Interviewer: The starting design is a nanobody against a BON domain-containing protein from Rhizobiaceae.

The target sequence is: MVFKHQHFHETSAEVEAEFPPGATLEGAVSDALASAGGVDASDVAVIARSSEVTLIGTVQLESEIARAEEVALNVAGVTTVRNELRFNRPM

The nanobody sequence is: EVQLVESGGGLVQAGGSLRLFCAASGFTISDYLMAWLRQAPGKRREWVAMITFRGNIIYADSVKDRFTISRDNAKNTVSLQMNSLKPEDTAIYFCAALYFVGRPGGDYPTHWGQGTQVTVSS

Computed backbone of the complex, before any changes:
């Protein structure tokens, strides 16, 4: 019933403010990944909490995992990147 | 208005199976990277399974071959079939609609469910 209001806003969610820092940082990192060379990030999700960014999803090449982390670390406001990316490897 | 509601959690014996469901309202899940995450007592939240925008499926190594994520765009739901459950799978499981790179539009909300408890006893 009131699931979305009470639980998210009362306990942990950064979304209780209209402009939470995590949401803004997610957008900035996403824009940086979309415009960077050397990585196809179209299948990558970005989660920000405070100044820590987590990258999950898939890239095409193993080298793109490190490249995506480099790009995210260069965004103002990012202090730490948790890199959970995988690459698609033909078997 | 935007809501994710998990269900299907409960108590199960080790080796058993459980199926979690996540129902979305107020948005279309086909436009998102959908994931299951979990948080065990005293640990940070970790991702478990994801079905990406391009349809790739990714599992954490600890659940690979035991868990199966699926998405039903017609019902606007995501599910997680959990087989061969172990006590270390005990956690609150969260459904999430994740912001992904290249999504057009101004607002980039990640949406989270409230979570559903899964407890695996030995």
């Amino acid at each position: 019933m009131v699931f979305k209001h009470q639980h998210f806003h009362e306990t942990s969610a950064e979304v209780e403010a209209e402009f939470p820092p995590g949401a803004t940082l997610e957008g900035a990192v996403s824009d940086a990944l979309a415009s960077a060379g050397g990585v196809d990030a179209s299948d990558v999700a970005v989660i920000a909490r405070s100044s820590e960014v987590t990258l999950i999803g898939t890239v095409q090449l193993e080298s793109e995992i490190a490249r995506a982390e480099e790009v995210a670390l260069n965004v103002a406001g990012v202090t730490t990147v948790r890199n959970e990316l995988r690459f698609n490897r033909p078997m | 208005e935007v809501q994710l509601v998990e269900s299907g959690g409960g108590l199960v014996q080790a080796g058993g199976s459980l199926r979690l469901f996540c129902a979305a309202s107020g948005f279309t899940i086909s436009d998102y990277l959908m994931a299951w995450l979990r948080q065990a007592p005293g640990k940070r939240r970790e991702w478990v399974a994801m079905i990406t925008f391009r349809g790739n499926i990714i599992y954490a190594d600890s659940v690979k071959d035991r868990f199966t994520i699926s998405r039903d765009n017609a019902k606007n739901t995501v599910s997680l079939q959990m087989n061969s459950l172990k006590p270390e799978d005990t956690a609150i499981y969260f459904c999430a609609a994740l912001y992904f790179v290249g999504r057009p539009g101004g607002d980039y909300p990640t949406h989270w469910g409230q979570g559903t408890q899964v407890t695996v006893s030995s």

How does it sit on the target?

Designer: The structures and binding outcomes here are all computational estimates, and none has been measured. Numbering is sequential along each chain and follows no antibody scheme. The binder's CDR2 loop gathers around target Asp43 and Thr58. CDR3 lies along the target strand from Val44 to Ile47 and reaches the helix carrying Glu26 and Ser30. Framework Trp47 rests against target Ile56, Glu84 and Arg86.

Interviewer: Take that as the template, meaning the best design so far. What does Leu98Arg in CDR3 do?

Designer: It is predicted to impair binding. Leu98 sits against target Ala45, Ile47 and Ile56, and with arginine no reliable bound structure emerges. That nonpolar patch probably offers a buried charge little compensation.

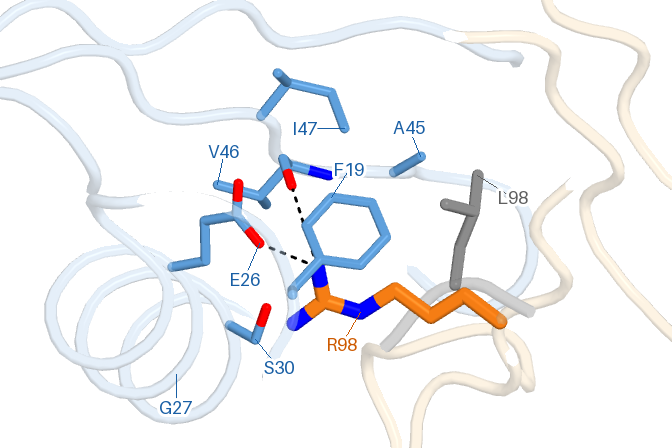
Leu98Arg, with the old side chain gray, the new one orange, and target residues including Ala45, Val46 and Ile47 blue. Only one of the repeated predictions is pictured each time, with dashes for its possible hydrogen bonds; the text counts only contacts that most of the models share.

Interviewer: What about Thr52Arg with Tyr59Glu, both in CDR2?

Designer: Predicted affinity is lower. Thr52 hydrogen-bonds to target Asp43, while Tyr59 only grazes target Arg86. The new charges look complementary, yet the variant's placement is uncertain. Arginine may be too long for threonine's spot, though either mutation could be responsible.

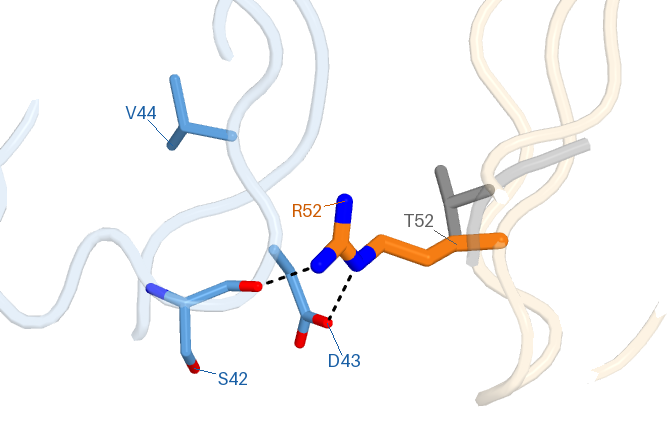
Thr52Arg beside target Ser42, Asp43 and Val44.

Interviewer: And Thr110Asn in CDR3?

Designer: This variant is predicted to bind more weakly than the template. Thr110 hydrogen-bonds to Glu26 on the target helix. Asparagine can make such bonds too, but without a dependable model of the complex, the contacts leave the loss unexplained.

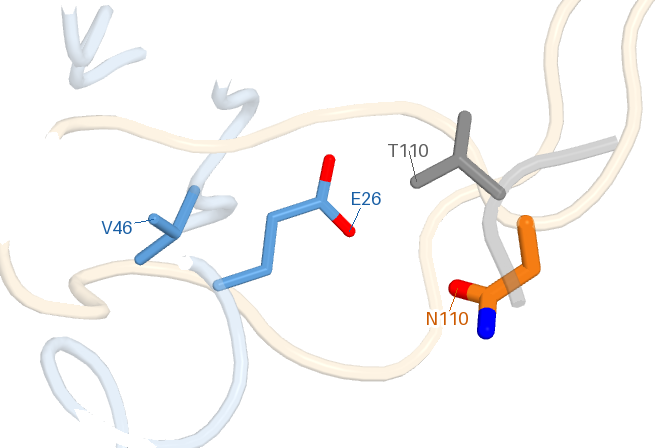
Thr110Asn overlaid on the template's pose, with target Glu26 and Val46.

Interviewer: How does Leu33Tyr in CDR1 fare?

Designer: It is predicted to impair binding. The binder's Leu33 leans on target Val44 and Ala45, and the tyrosine variant has no clear docking position. A larger, rigid ring may not fit against that strand.

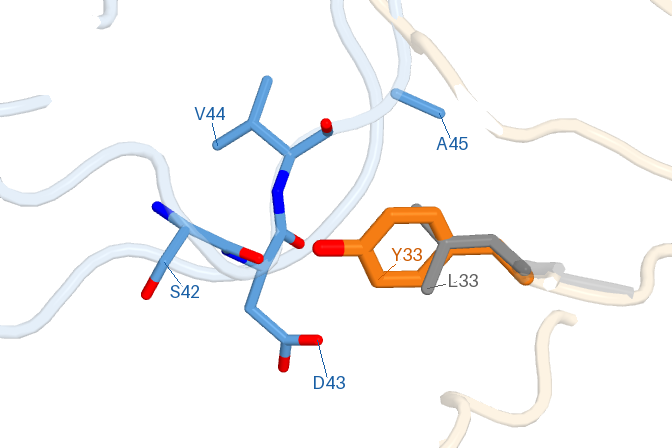
Leu33Tyr overlaid on the template's pose, near target Asp43, Val44 and Ala45.

Interviewer: What happens with Arg54Ala in CDR2 and Val101Ala in CDR3?

Designer: Predicted affinity drops. Arg54 hydrogen-bonds to target Ser42 and Asp43, while Val101 nestles among target Ser30, Leu33, Ala34, Ala41 and Val44. The double mutant cannot be placed reliably. Alanine probably sacrifices polar reach at one site and nonpolar filling at the other, but their shares cannot be separated.

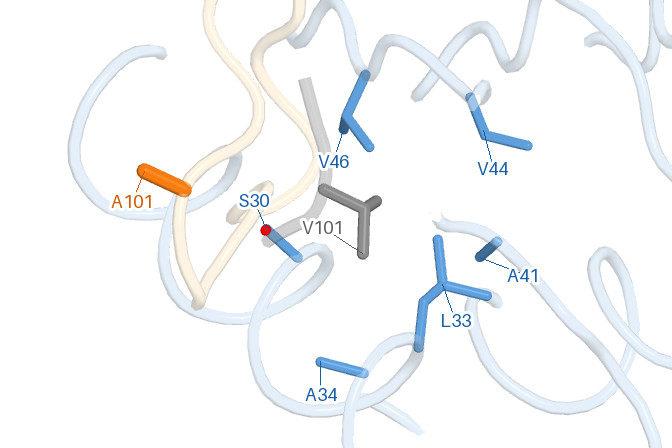
Val101Ala overlaid on the template's pose, among target Ser30, Leu33, Ala34, Ala41 and Val44.

Interviewer: And Asn56Glu in CDR2 together with Thr110Asp?

Designer: The pair is predicted to impair binding. Asn56 hydrogen-bonds to target Asp43 and Thr58, and Thr110 to target Glu26. No convincing complex forms in the prediction. Each mutation would put a negative charge near a target carboxylate, so repulsion is plausible.

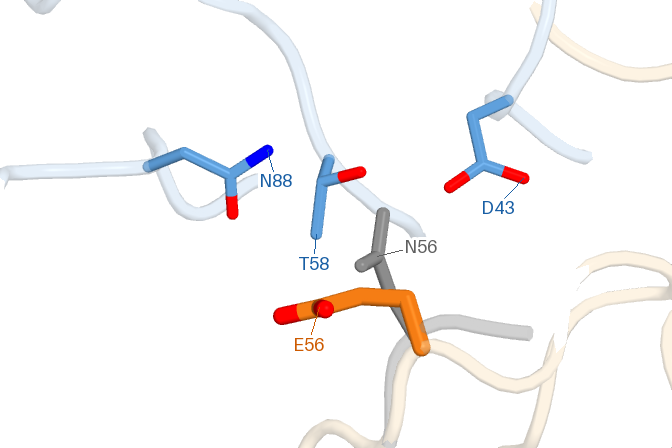
Asn56Glu overlaid on the template's pose, with target Asp43, Thr58 and Asn88.

Interviewer: What does Leu98Glu give?

Designer: Lower predicted affinity, with no trustworthy bound arrangement. Neither charge substitutes for leucine against target Ala45, Ile47 and Ile56, which suggests that its nonpolar character matters.

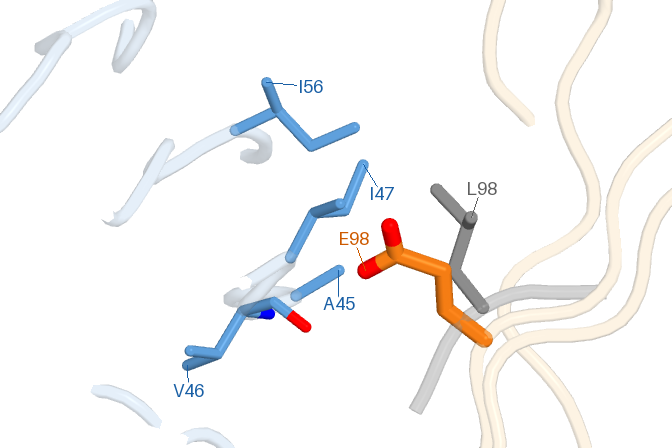
Leu98Glu overlaid on the template's pose, facing target Ala45, Ile47 and Ile56.

Interviewer: How about Phe53Leu in CDR2?

Designer: Predicted affinity is about the same, so the template stays. The binder shifts, and its residues 53 and 54 lose their backbone hydrogen bonds to target Asp43. Meanwhile, binder Asp61 gains a salt bridge with target Arg86, and binder Phe100 meets target Asp43. These changes may cancel out.

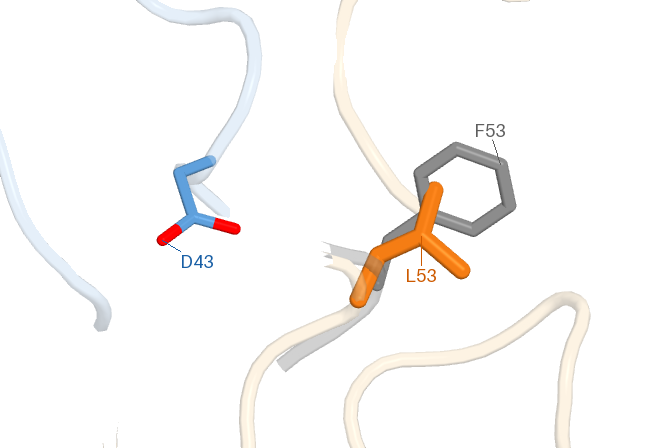
Phe53Leu next to target Asp43.

Interviewer: What comes of Tyr99Gly in CDR3?

Designer: It is predicted to improve binding, and the variant becomes the template. Tyr99 lies against target Glu26 and Ser30 and shares a backbone hydrogen bond with target Val46, whereas glycine keeps no consistent contact. The binder repositions, bringing its Asn56 against target Thr58 and its Leu33 away from target Val44. The contacts alone don't explain the gain, though removing the ring or adding flexibility may let the loop settle better.

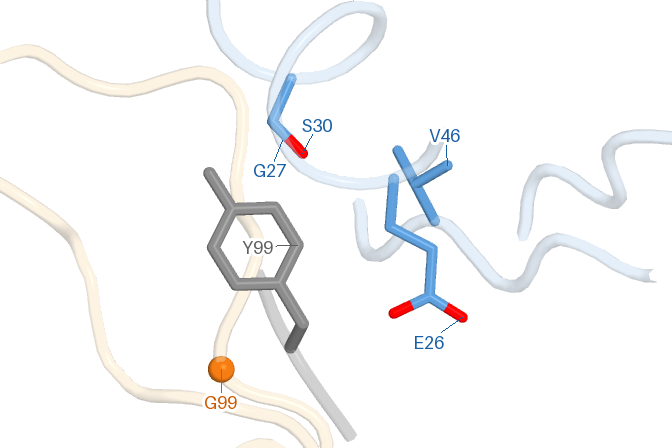
Tyr99Gly with target Glu26, Gly27, Ser30 and Val46.

Interviewer: On that template, what do Phe53Ile and Arg54Phe do?

Designer: Together they are predicted to impair binding. Both original residues contact target Asp43, and Arg54 also hydrogen-bonds to target Ser42 and now forms a salt bridge with target Asp40. The variant's position is unresolved. Phenylalanine cannot supply arginine's polar side-chain interactions, although the branched isoleucine may also contribute.

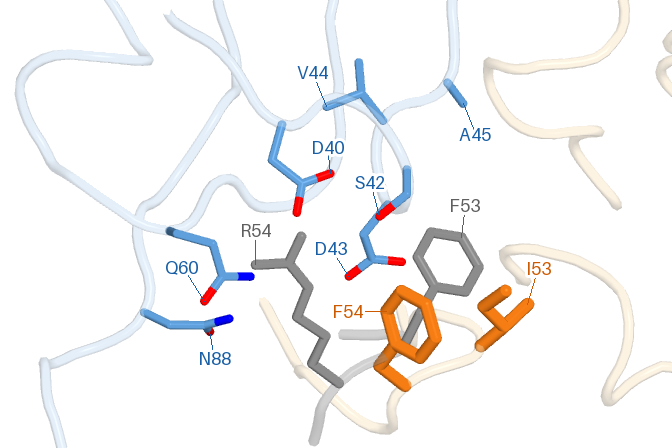
Phe53Ile and Arg54Phe near target Asp40, Ser42, Asp43 and Ala45.

Interviewer: And Thr52Asp with Tyr59Ala?

Designer: That design is predicted to bind more weakly, and it has no well-defined pose. Aspartate would replace Thr52's hydrogen bond to target Asp43 with a meeting of like charges. Tyr59 hardly reaches target Arg86, but it could support the nanobody's own structure, so the cause remains open.

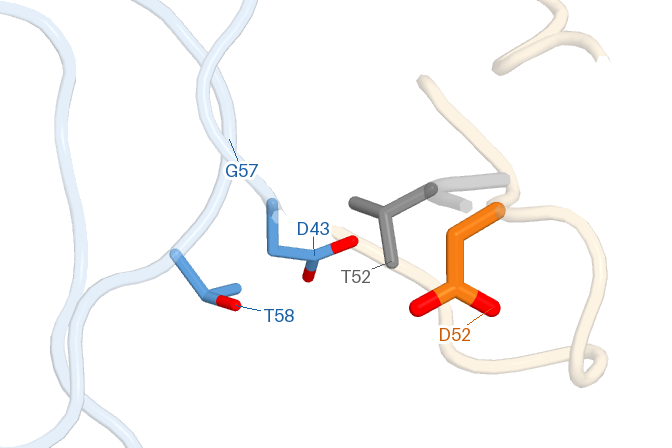
Thr52Asp overlaid on the template's pose, with target Asp43, Gly57 and Thr58.

Interviewer: What about Gly102Asn in CDR3?

Designer: Predicted binding is essentially unchanged, and glycine stays. Gly102 makes a backbone hydrogen bond with target Ala41, while asparagine finds no lasting partner. That bond appears dispensable.

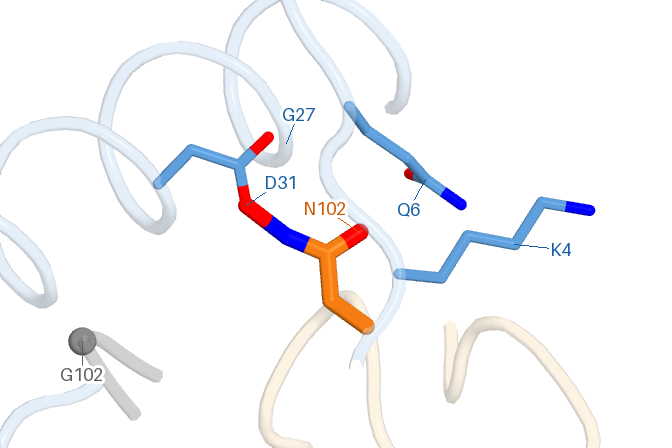
Gly102Asn, with the template overlaid on the new pose, near target Lys4, Gln6, Gly27 and Asp31.

Interviewer: How does Thr110Asn fare on the current template?

Designer: Here predicted affinity is higher, and the mutation is carried forward. Asn110 keeps the hydrogen bond to target Glu26 and adds one to the backbone of target Val46. The only difference from its earlier round is Tyr99Gly. Since Tyr99 contacts those same target residues in the starting design, its removal plausibly makes room for asparagine. A mutation's value can depend on its neighbors.

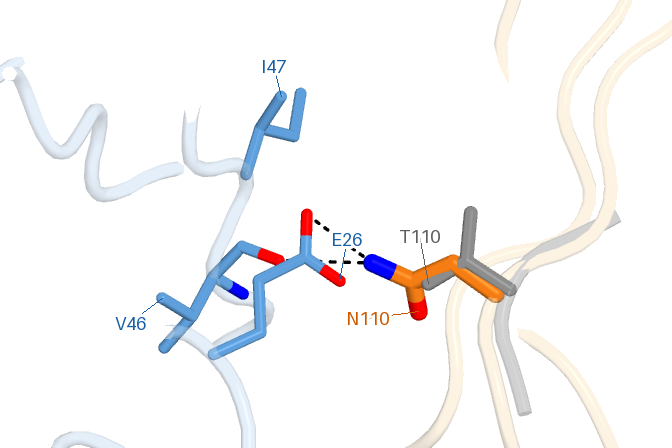
Thr110Asn beside target Glu26, Val46 and Ile47.

Interviewer: What is the effect of Phe53Arg with Gly102Asp?

Designer: They are predicted to impair binding. Phe53 presses against target Asp43 and Ala45, whereas arginine only brushes Ser42 and Asp43. Binder residue 102 is marginal to the interface either way. Arg54 also loses its backbone bond to target Asp43, and Leu98 parts from target Ile56. Losing the ring may loosen the fit, though this round does not isolate it.

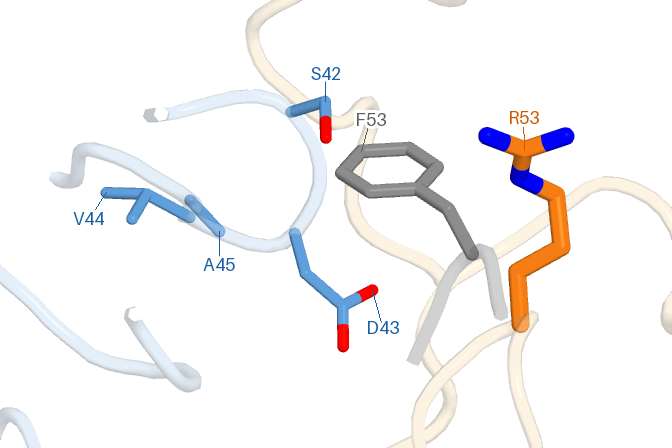
Phe53Arg with target Ser42, Asp43, Val44 and Ala45.

Interviewer: And Ile58Leu in CDR2 with Pro104Arg in CDR3?

Designer: This variant is predicted to bind more tightly, so both mutations join the template. Leu58 retains contact with target Thr58 and Arg86 and adds Gly57, while binder Asn56 gains a hydrogen bond to target Asn88. Pro104 skims target Asp31, and arginine has no stable partner in this model. Leucine's different branching may suit the target loop, but neither mutation can take sole credit.

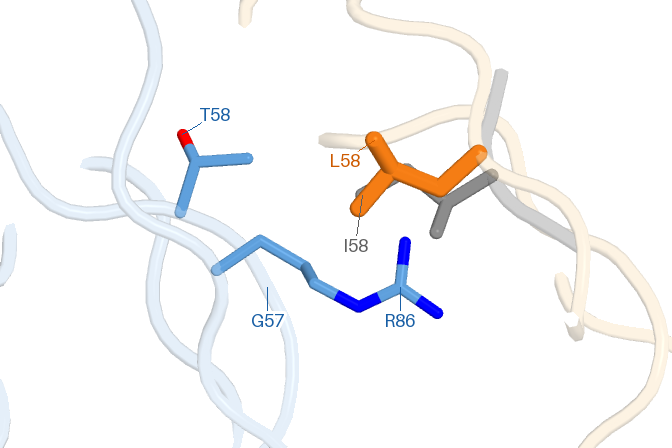
Ile58Leu against target Gly57, Thr58 and Arg86.

Interviewer: What does Phe53Ala do?

Designer: Predicted affinity is much lower. Phe53's packing against target Asp43 and Ala45 dwindles to a faint touch on Asp43. Binder residues 53 and 54 lose their backbone bonds to that aspartate, and Asn56 lets go of target Thr58. A backbone bond gained between Val101 and target Val44 does not compensate. Given leucine's earlier neutrality, nonpolar bulk here probably helps seat CDR2.

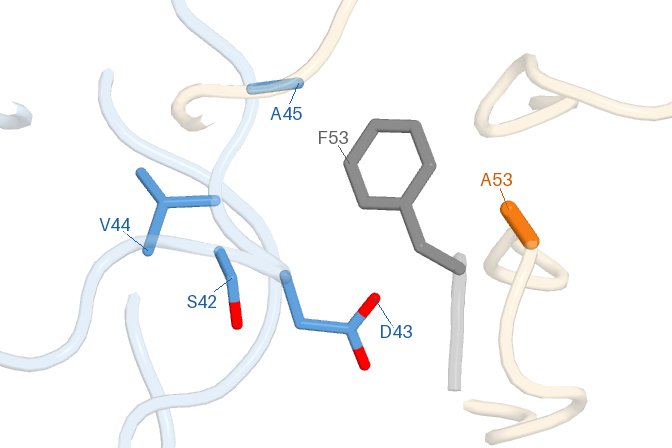
Phe53Ala near target Ser42, Asp43, Val44 and Ala45.

Interviewer: How about Asn56Tyr?

Designer: It is predicted to impair binding severely. Asn56 hydrogen-bonds to target Asp43, Thr58 and Asn88, and the tyrosine variant yields no credible complex. A bulky ring probably cannot reproduce the compact amide's geometry.

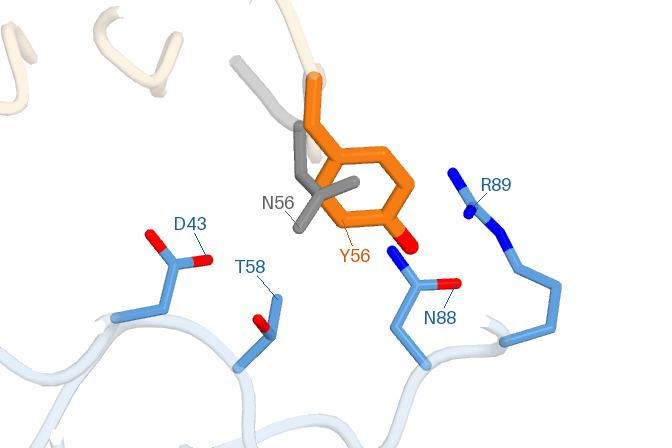
Asn56Tyr overlaid on the template's pose, with target Asp43, Thr58, Asn88 and Arg89.

Interviewer: And Leu98Asn?

Designer: The design is predicted to bind far more weakly. Asparagine keeps contact with target Ile47 but loses Ala45 and Ile56. Binder Trp47 also leaves target Arg86, and new packing by binder Leu33, Thr52 and Phe53 does not restore the loss. Even an uncharged polar group of similar size seems a poor match for this patch.

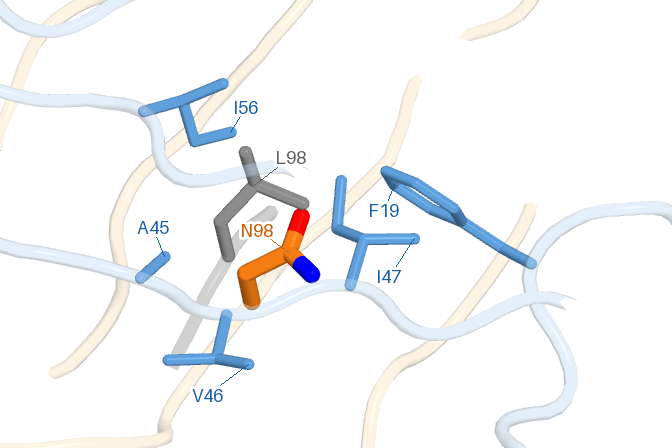
Leu98Asn facing target Ala45, Val46, Ile47 and Ile56.

Interviewer: What happens with Arg54Lys in CDR2 and Phe100Pro in CDR3?

Designer: They are predicted to improve binding, and both are kept. Lys54 preserves arginine's contacts with target Asp43 and makes a hydrogen bond to target Ser42 that the template lacks. Pro100 gives up phenylalanine's packing on that serine and just grazes target Ser30, to which Gly102 gains a backbone hydrogen bond. Proline may shape CDR3 favorably, or lysine may fit better, but the effects are not separated.

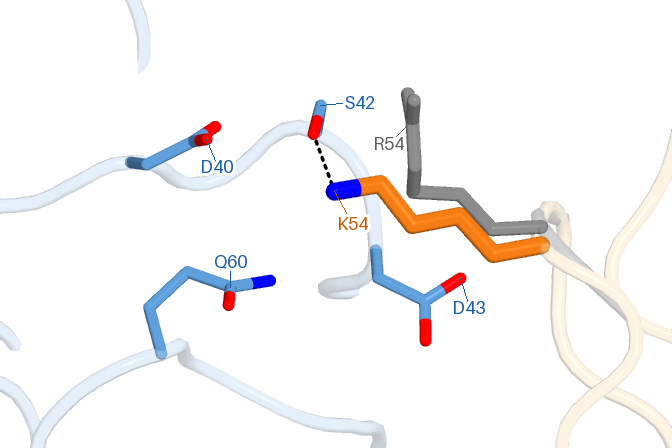
Arg54Lys beside target Asp40, Ser42, Asp43 and Gln60.

Interviewer: Which design ranks highest overall?

Designer: The one carrying Arg54Lys, Ile58Leu, Tyr99Gly, Phe100Pro, Pro104Arg and Thr110Asn. Its predicted affinity is far higher than the starting design's, and its interface is modelled with confidence. That model also shows salt bridges from binder Arg104 to target Asp31 and from binder Arg44 to target Glu52.

Its sequence is: EVQLVESGGGLVQAGGSLRLFCAASGFTISDYLMAWLRQAPGKRREWVAMITFKGNILYADSVKDRFTISRDNAKNTVSLQMNSLKPEDTAIYFCAALGPVGRRGGDYPNHWGQGTQVTVSS

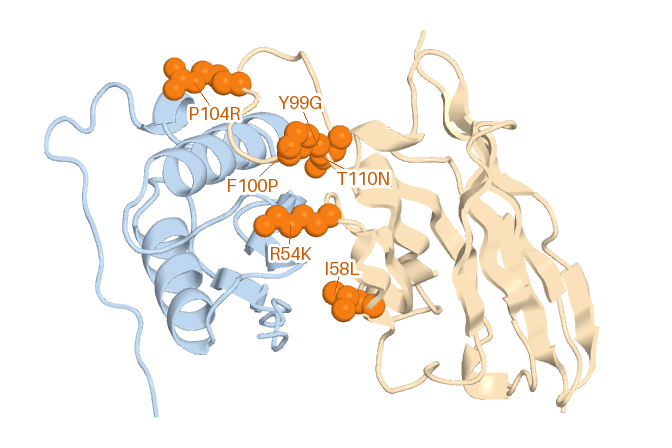
The whole final complex, with the target pale blue, the binder pale orange, and side chains that differ from the start as orange spheres.

Interviewer: So what does this target want from a binder?

Designer: The predictions favor nonpolar packing on its strands and compact hydrogen-bonding groups at its acidic residues. Binder Leu98 covers target Ala45, Ile47 and Ile56, and Val101 fills the space between helix and strand. Around target Asp43, they favor Thr52 and Asn56, a sizeable nonpolar residue at 53 and a positive one at 54, with Leu58 against the neighboring target loop. The evidence for binder positions 52, 54, 58 and 101 comes only from paired mutations. Asn110 is favored for linking target Glu26 and Val46 once binder residue 99 is glycine.

They disfavor charged or polar residues at binder position 98, alanine at 53, tyrosine at 33 or 56 and, less certainly, acidic side chains facing target Asp43 or Glu26.